Antibody design against a DUF1653 domain-containing protein

Target, a DUF1653 domain-containing protein from Pseudomonadota: MVRYRHYKGGIYELVCEATLESDPTVTMIVYKAANGTIWTRPASVFFELVEVDGATVPRFAPINQALPATGI

Starting antibody Fv, numbered sequentially along each chain: VH: EVQLVQSGAEVKKPGASVKVSCKASGYTFTDYSMHWVRQAPGQGLEWIGGITPLFGYKKYRQKFQGRVTMTADTSTSTVYMELSSLRSEDTAVYYCARDTYDVYSPPDYDVLDVWGQGTLVTVSS VL: DVQVTQSPSSLSASVGDRVTITCRSSQSLSSRYLPNFVSWYLHKPGKAPQLLIYETSKRASGVPDRFSGSGSGTDFTLTISSLQPEDFATYYCMQSYDGRSTFGQGTKVEIK

Predicted starting complex, target first:
């Protein structure tokens, strides 16, 4: 399960990516809020960097993307 | 019915601080953001900042950064705005206003649907 | 921060007049793939501001249908189709982007 934290603090689950039929060059991110509602926006906006308190941060930052150490 | 009730008028000297309260009722306090807006005499509306109590998120207009602090008390459904180092140009009516969109809606848009009655803050020597 | 400019700053009108107020943003606040949202507020001295229009064109609850909003991109318009005595007030547009909100400077509508 891939999750993101919005810079305002909310946690969203990635549902899927979709191609916009009216403009196939656009990828839409489909994501779910904690209350179960489902939303979409262009990937360019979803992954955009924004300025918060003088710092540049992701609009949606990946949560806990550290992988466990893999034994080989 | 959603209501926002603000604390009473304040008279302060330059250099002092003021803390205005805004008590919310009629809705789930932690599901919505709260904003502060002021109007100085003869001036337009000026957005000061906002707070999202559920996440502790705060955003201030840059000109107030360093002088304004917004806090929330979820046990009393109350938001506070404190403005420090007061100047005469801070004389204004201060409003709290609720965002119509809950914290689960598209998080980048704000609309102020319910307003408090306003709190006059007068800064004079 | 986004700059929001209203025009005109003030106007004089009579009851029954059609009034048009414009709001211009310094940048488009939609990505090309999301709608641009403007809200409009009415403010009378001694009273709290009142939401009139949200999402560019939707009337808030209880707002008469003589109020309408339109626009896209950077340019937005509030129209009052037939001015009433209670409509003499100052009007503000507001835009939001990335958790920041900006009011226009206001348009005062006065009795001619």
């Amino acid at each position: 399960m891939v999750r993101y934290r919005h810079y305002k603090g909310g946690i969203y689950e990635l549902v899927c990516e979709a191609t916009l039929e009216s403009d196939p060059t656009v990828t839409m991110i489909v994501y779910k809020a904690a209350n179960g509602t489902i939303w979409t926006r262009p990937a360019s906006v979803f992954f955009e960097l924004v300025e918060v308190d003088g710092a540049t941060v992701p609009r949606f930052a990946p949560i806990n993307q550290a992988l466990p150490a893999t034994g080989i | 019915e959603v209501q926002l009730v603000q604390s009473g008028a304040e008279v302060k000297k330059p250099g002092a601080s003021v803390k205005v309260s805004c008590k919310a009722s009629g809705y789930t306090f932690t599901d919505y953001s709260m904003h502060w807006v002021r109007q100085a005499p003869g001036q337009g509306l000026e957005w000061i900042g906002g707070i999202t109590p559920l996440f502790g998120y705060k955003k201030y207009r840059q000109k107030f950064q360093g002088r304004v602090t917004m806090t929330a008390d979820t046990s009393t459904s109350t938001v506070y705005m404190e403005l420090s180092s007061l100047r005469s140009e801070d004389t204004a009516v201060y409003y709290c206003a609720r965002d119509t969109y809950d914290v689960y809606s598209p998080p980048d848009y704000d609309v102020l649907d319910v307003w408090g009655q306003g709190t006059l803050v007068t800064v004079s020597s | 921060d986004v700059q929001v400019t209203q025009s005109p700053s003030s106007l004089s009108a009579s009851v029954g007049d059609r009034v048009t107020i414009t709001c211009r943003s310094s940048q488009s606040l939609s990505s090309r793939y999301l709608p641009n949202f403007v809200s409009w507020y009415l403010h009378k001295p001694g009273k709290a501001p009142q939401l009139l229009i949200y999402e560019t064109s939707k009337r808030a609850s209880g707002v008469p249908d003589r109020f309408s909003g339109s626009g896209s991109g950077t340019d937005f318009t509030l129209t009052i189709s037939s001015l009433q005595p209670e409509d003499f007030a100052t009007y503000y547009c507001m835009q939001s982007y990335d958790g920041r909100s900006t009011f226009g400077q206001g348009t005062k509508v006065e009795i001619k």

All structures and outcomes here are computed predictions, not laboratory measurements.

1. What does heavy-chain Tyr57→Thr + Asp110→Asn do to the starting design, our first reference? Prediction: it binds more weakly. In the reference, Tyr57 rests against target Tyr7 and Lys8, and Asp110 forms a salt bridge with that lysine. Losing the ring and the charge may loosen this patch, but the new design has no reliable pose to check.

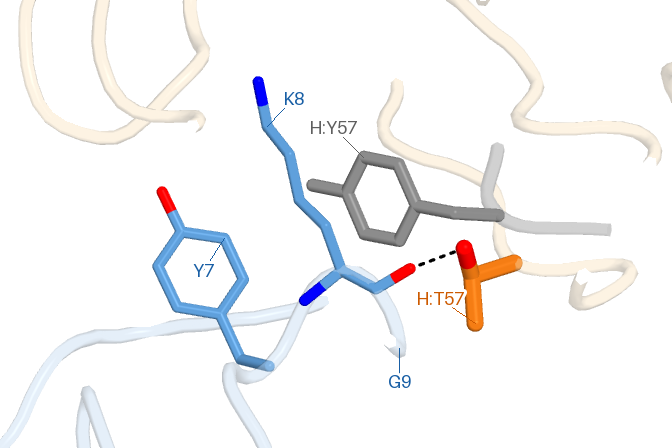
Heavy-chain Tyr57→Thr is shown by target Tyr7, Lys8 and Gly9, with the old side chain gray, the new orange and the target blue. The close-ups each come from a single predicted structure, whose polar contacts are dashed; the text follows the consensus of the predictions, so the two can differ.

2. How does heavy-chain Tyr57→Gln + light-chain Tyr33→Ile fare? Prediction: it binds much more weakly. The mutations remove aromatic rings that lie against target Tyr7 and Lys8, and target Val26, respectively. Their broad surfaces may matter, though the replacements cannot be placed with confidence.

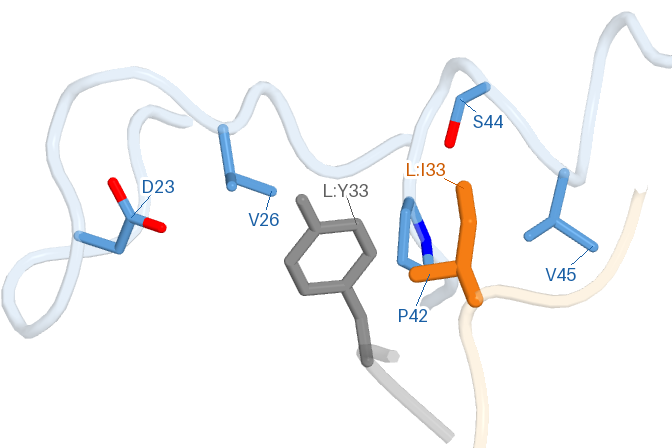
Light-chain Tyr33→Ile is laid onto the earlier pose near target Val26, Pro42 and Val45.

3. What about heavy-chain Phe55→Tyr + Tyr57→Phe? Prediction: this design binds more tightly and becomes the reference. Tyr55 keeps target Gly9 and Gly10 but leaves Lys8. Phe57 retains target Tyr7 and Lys8 and adds Val52, a nonpolar neighbor that plausibly suits a ring without a hydroxyl.

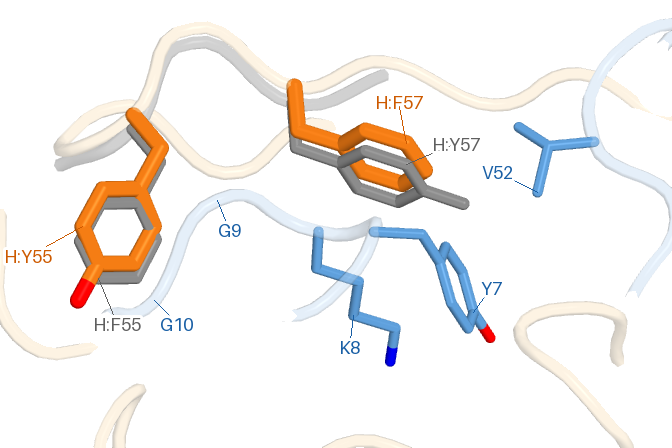
Heavy-chain Phe55→Tyr + Tyr57→Phe appears with target Tyr7, Lys8, Gly9, Gly10 and Val52.

4. What follows from heavy-chain Tyr55→Gln + Tyr104→Leu + Asp108→Tyr? Prediction: the antibody binds much more weakly, with no dependable pose. In the reference, Tyr55 covers target Gly9 and Gly10, Tyr104 meets target Ala34 and Asn35, and Asp108 pairs with target Arg41 and Arg59. A bulky, neutral tyrosine probably suits those arginines poorly, although any of these mutations could contribute.

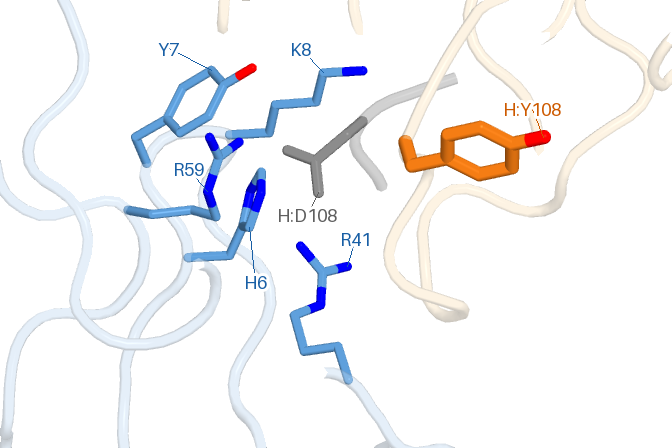
Heavy-chain Asp108→Tyr is laid onto the earlier pose beside target His6, Arg41 and Arg59.

5. How does heavy-chain Phe57→Met + light-chain Arg32→Lys + Tyr33→Ser compare? Prediction: it binds more weakly. The pose moves, and Met57 keeps target Lys8 but trades Tyr7 and Val52 for Gly9. Ser33 exchanges target Val26 and Pro42 for Val45 and a hydrogen bond to Glu48, which Lys32 only grazes. These gains apparently cannot replace the rings.

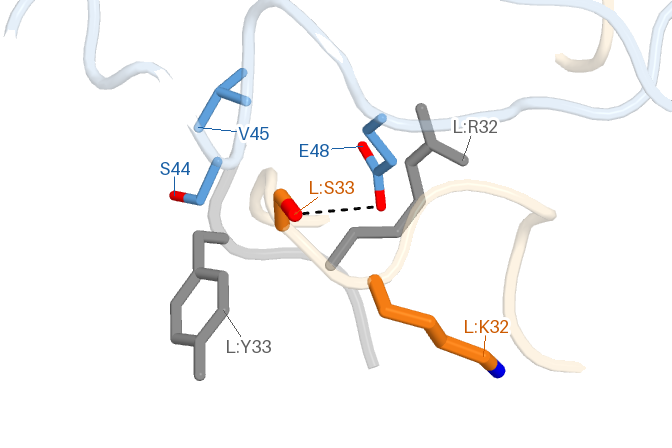
Light-chain Arg32→Lys + Tyr33→Ser appears near target Ser44, Val45 and Glu48, with the old binder laid onto the new pose.

6. What happens with heavy-chain Phe57→Ala + light-chain Leu34→Asp + Arg100→Tyr? Prediction: the design binds much more weakly, and its pose is uncertain. Alanine removes the ring beside target Tyr7, Lys8 and Val52, while aspartate puts a charge where leucine meets target Arg41 and Val45. Lost nonpolar packing is a plausible cause. The original Arg100 only brushes target Glu51 and Asp53.

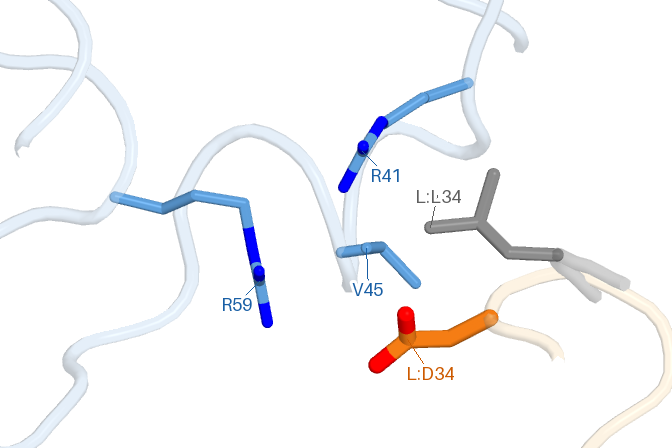
Light-chain Leu34→Asp is shown with target Arg41, Val45 and Arg59.

7. What does heavy-chain Ser105→Val + Asp110→Gln do? Prediction: binding is about unchanged, so the reference stays. Valine lies against target Trp39 as serine does, while Gln110 loses the salt bridge to target Lys8. New contacts from heavy-chain Pro106 to target Tyr12, Tyr31 and Arg41 may compensate.

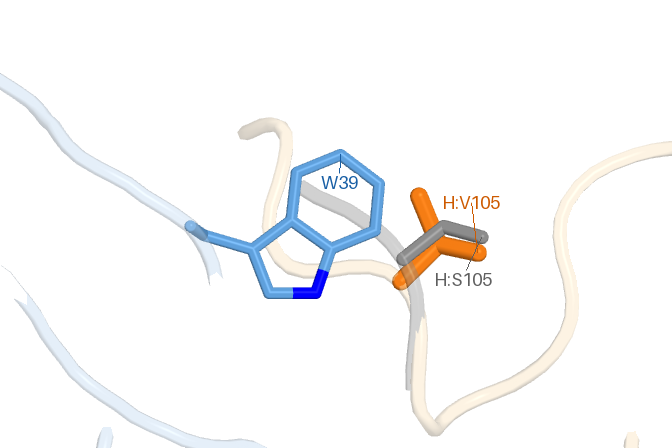
Heavy-chain Ser105→Val is shown beside target Trp39.

8. How does light-chain Arg32→Asp + Asp98→Met fare? Prediction: it binds more weakly. Position 32 has no lasting target contact either way. Met98 touches target Tyr7 and Val50 but lacks aspartate's backbone hydrogen bond with Tyr7 and salt bridge to Arg59. Methionine's flexible chain may offer too little in exchange.

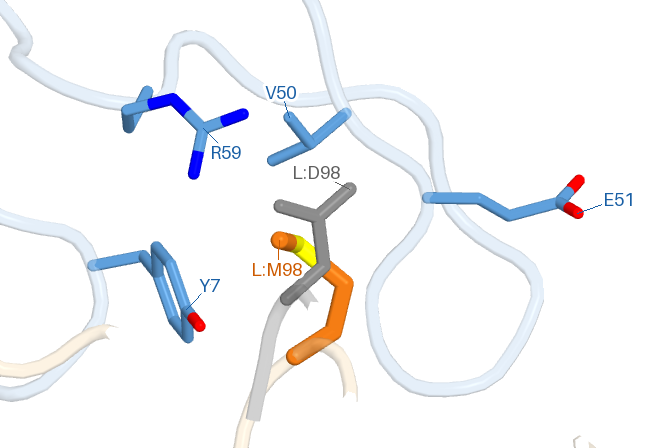
Light-chain Asp98→Met appears with target Tyr7, Val50 and Arg59.

9. What about heavy-chain Pro53→Ile + light-chain Asp98→Tyr + Ser101→Pro? Prediction: it binds more tightly and becomes the reference. Tyr98 also gives up target Arg59, but its ring may cover target Tyr7 and Val50 better than methionine does. The pose changes, and heavy-chain Thr52 gains a hydrogen bond to the target Lys8 backbone. Ile53 and Pro101 make no consistent target contact, yet could contribute by reshaping their loops.

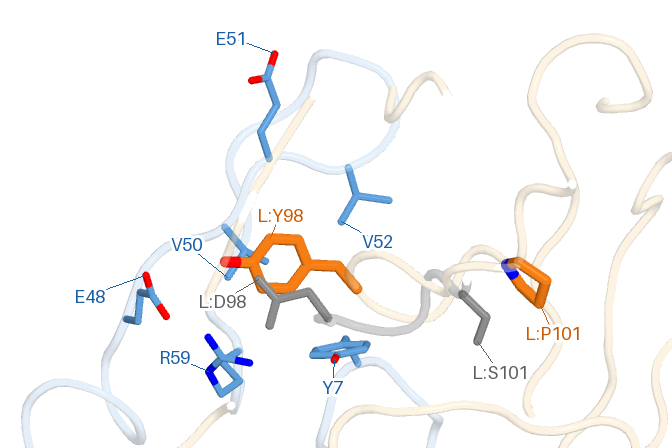
Light-chain Asp98→Tyr + Ser101→Pro appears with target Tyr7, Val50 and Arg59.

10. What follows from heavy-chain Pro107→Val + light-chain Arg100→Thr? Prediction: the antibody binds more tightly, giving a new reference. Val107 preserves a backbone hydrogen bond with target Lys8. Thr100 still touches target Asp53 but loses the salt bridge to it and the contact with Val52. Heavy-chain Gln62 gains a backbone hydrogen bond with target Asp53. This mixed exchange does not clearly explain the outcome.

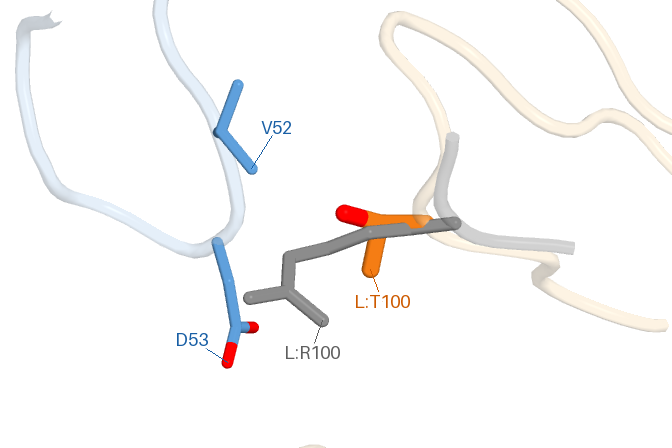
Light-chain Arg100→Thr is shown beside target Val52 and Asp53.

11. How does heavy-chain Tyr104→Asn + Ser105→Val + light-chain Arg32→His compare? Prediction: it binds more weakly. Asn104 hydrogen-bonds to the backbone of target Ala34 and Asn35, but positions 104 and 105 lose their backbone bonds with target Tyr12, and 104 its bond with target Trp39. His32 drops the reference's salt bridge to target Asp23. The tyrosine may help seat its loop, though its effect is not isolated.

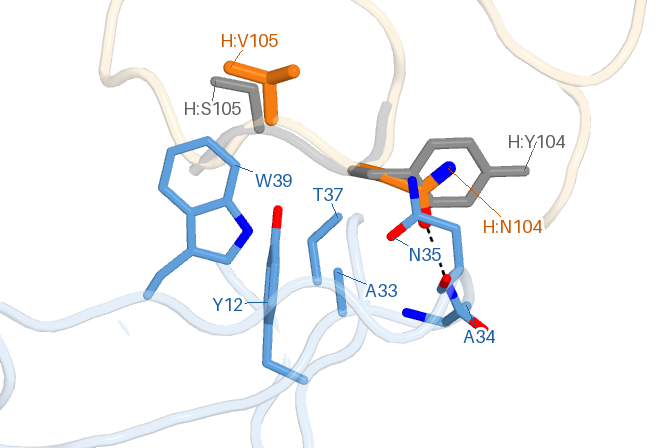
Heavy-chain Tyr104→Asn + Ser105→Val appears with target Tyr12, Ala34, Asn35 and Trp39.

12. What happens with heavy-chain Thr52→Gly + Leu54→Ser + light-chain Leu34→Asn? Prediction: this design binds more weakly. Glycine loses threonine's hydrogen bond to the target Lys8 backbone, while position 54 remains without a regular partner. Asn34 still meets target Val45, but a polar amide probably suits that nonpolar side chain less well.

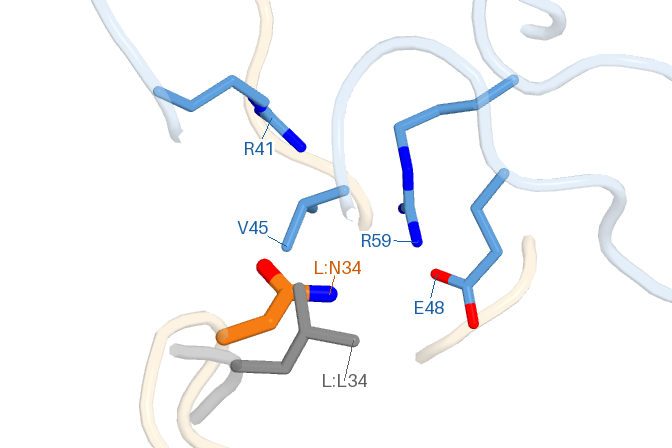
Light-chain Leu34→Asn is shown with target Arg41, Val45 and Glu48.

13. What does heavy-chain Leu54→Tyr + Phe57→Leu + Val107→Glu do? Prediction: it binds much more weakly. Tyr54 reaches target Arg5, and Glu107 trades its backbone bond with target Lys8 for a salt bridge to Arg41. Leu57 moves from target Arg5, Lys8 and Gly9 to Val52, Asp53 and Val57, while heavy-chain Tyr55 leaves target Gly10 and Ile11. The new contacts seem to come at the cost of a displaced pose.

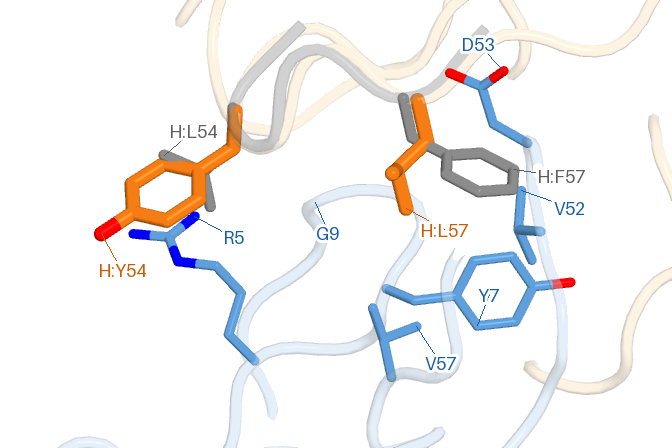
Heavy-chain Leu54→Tyr + Phe57→Leu appears near target Arg5, Val52 and Asp53, with the old binder laid onto the new pose.

14. How does heavy-chain Met34→Ile + Tyr101→Ser + light-chain Leu34→Val fare? Prediction: it binds more tightly and becomes the reference. Val34 keeps nonpolar contact with target Val45, and neither heavy-chain position steadily touches the target. Heavy-chain Asp99 gains a salt bridge to target Lys8, but it also does so in design 11, so the contacts leave this outcome unexplained.

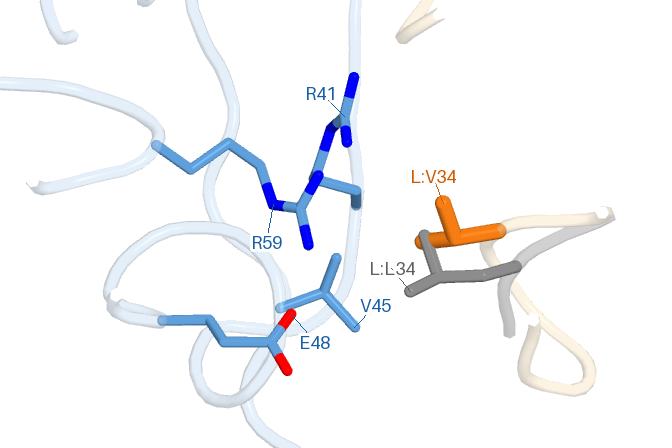
Light-chain Leu34→Val is shown with target Arg41, Val45 and Glu48.

15. What about heavy-chain Asp108→Leu + light-chain Val34→Met? Prediction: the antibody binds much more weakly. Leu108 loses aspartate's salt bridges to target Arg41 and Arg59 and its hydrogen bonds with His6 and Tyr7. Met34 keeps target Val45 and adds Arg41, so the missing carboxylate is the likelier cause.

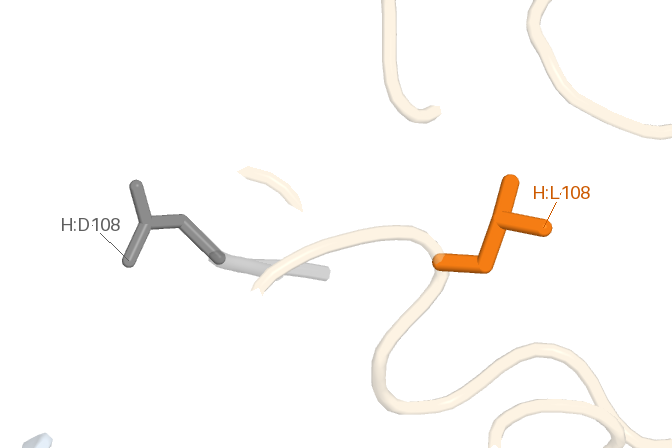
Heavy-chain Asp108→Leu is shown without target residues, with the old binder laid onto the new pose.

Design 14 is the best overall and is predicted to bind much more tightly than the start. It carries the mutations of designs 3, 9, 10 and 14.

Its sequence: VH: EVQLVQSGAEVKKPGASVKVSCKASGYTFTDYSIHWVRQAPGQGLEWIGGITILYGFKKYRQKFQGRVTMTADTSTSTVYMELSSLRSEDTAVYYCARDTSDVYSPVDYDVLDVWGQGTLVTVSS VL: DVQVTQSPSSLSASVGDRVTITCRSSQSLSSRYVPNFVSWYLHKPGKAPQLLIYETSKRASGVPDRFSGSGSGTDFTLTISSLQPEDFATYYCMQSYYGTPTFGQGTKVEIK

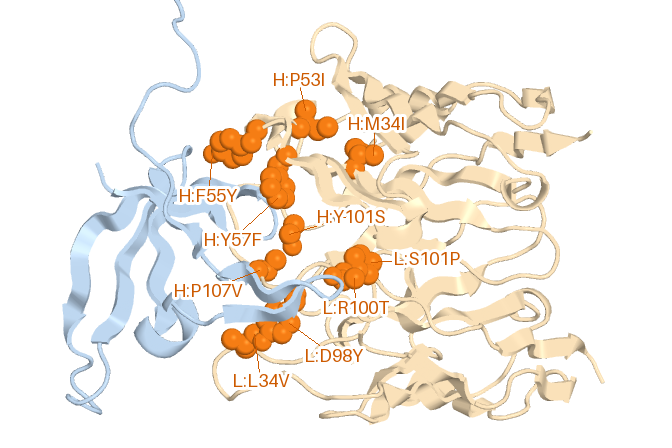
The final complex shows the target in pale blue, the antibody in pale orange and the mutated side chains as orange spheres.

What does this target want? Every design combines mutations, so individual preferences are inferences. On the heavy chain, the predictions favor a carboxylate at 108 to pair with target Arg41 and Arg59, and tyrosine at 104, in a loop lying along target Tyr12 and Trp39. They also favor aromatic rings at heavy-chain 55 and 57, over the target stretch from Arg5 to Ile11, with Thr52 hydrogen-bonding to its backbone. Heavy-chain Asp99 and Asp110 complement target Lys8, though Asp110 appears replaceable.

On the light chain, the predictions favor tyrosine at 33 and a compact nonpolar residue at 34 against target Val45, and tyrosine at 98 against target Tyr7 and Val50. They disfavor designs that strip away these aromatic rings, make light-chain 34 polar or charged, or remove the charge at heavy-chain 108.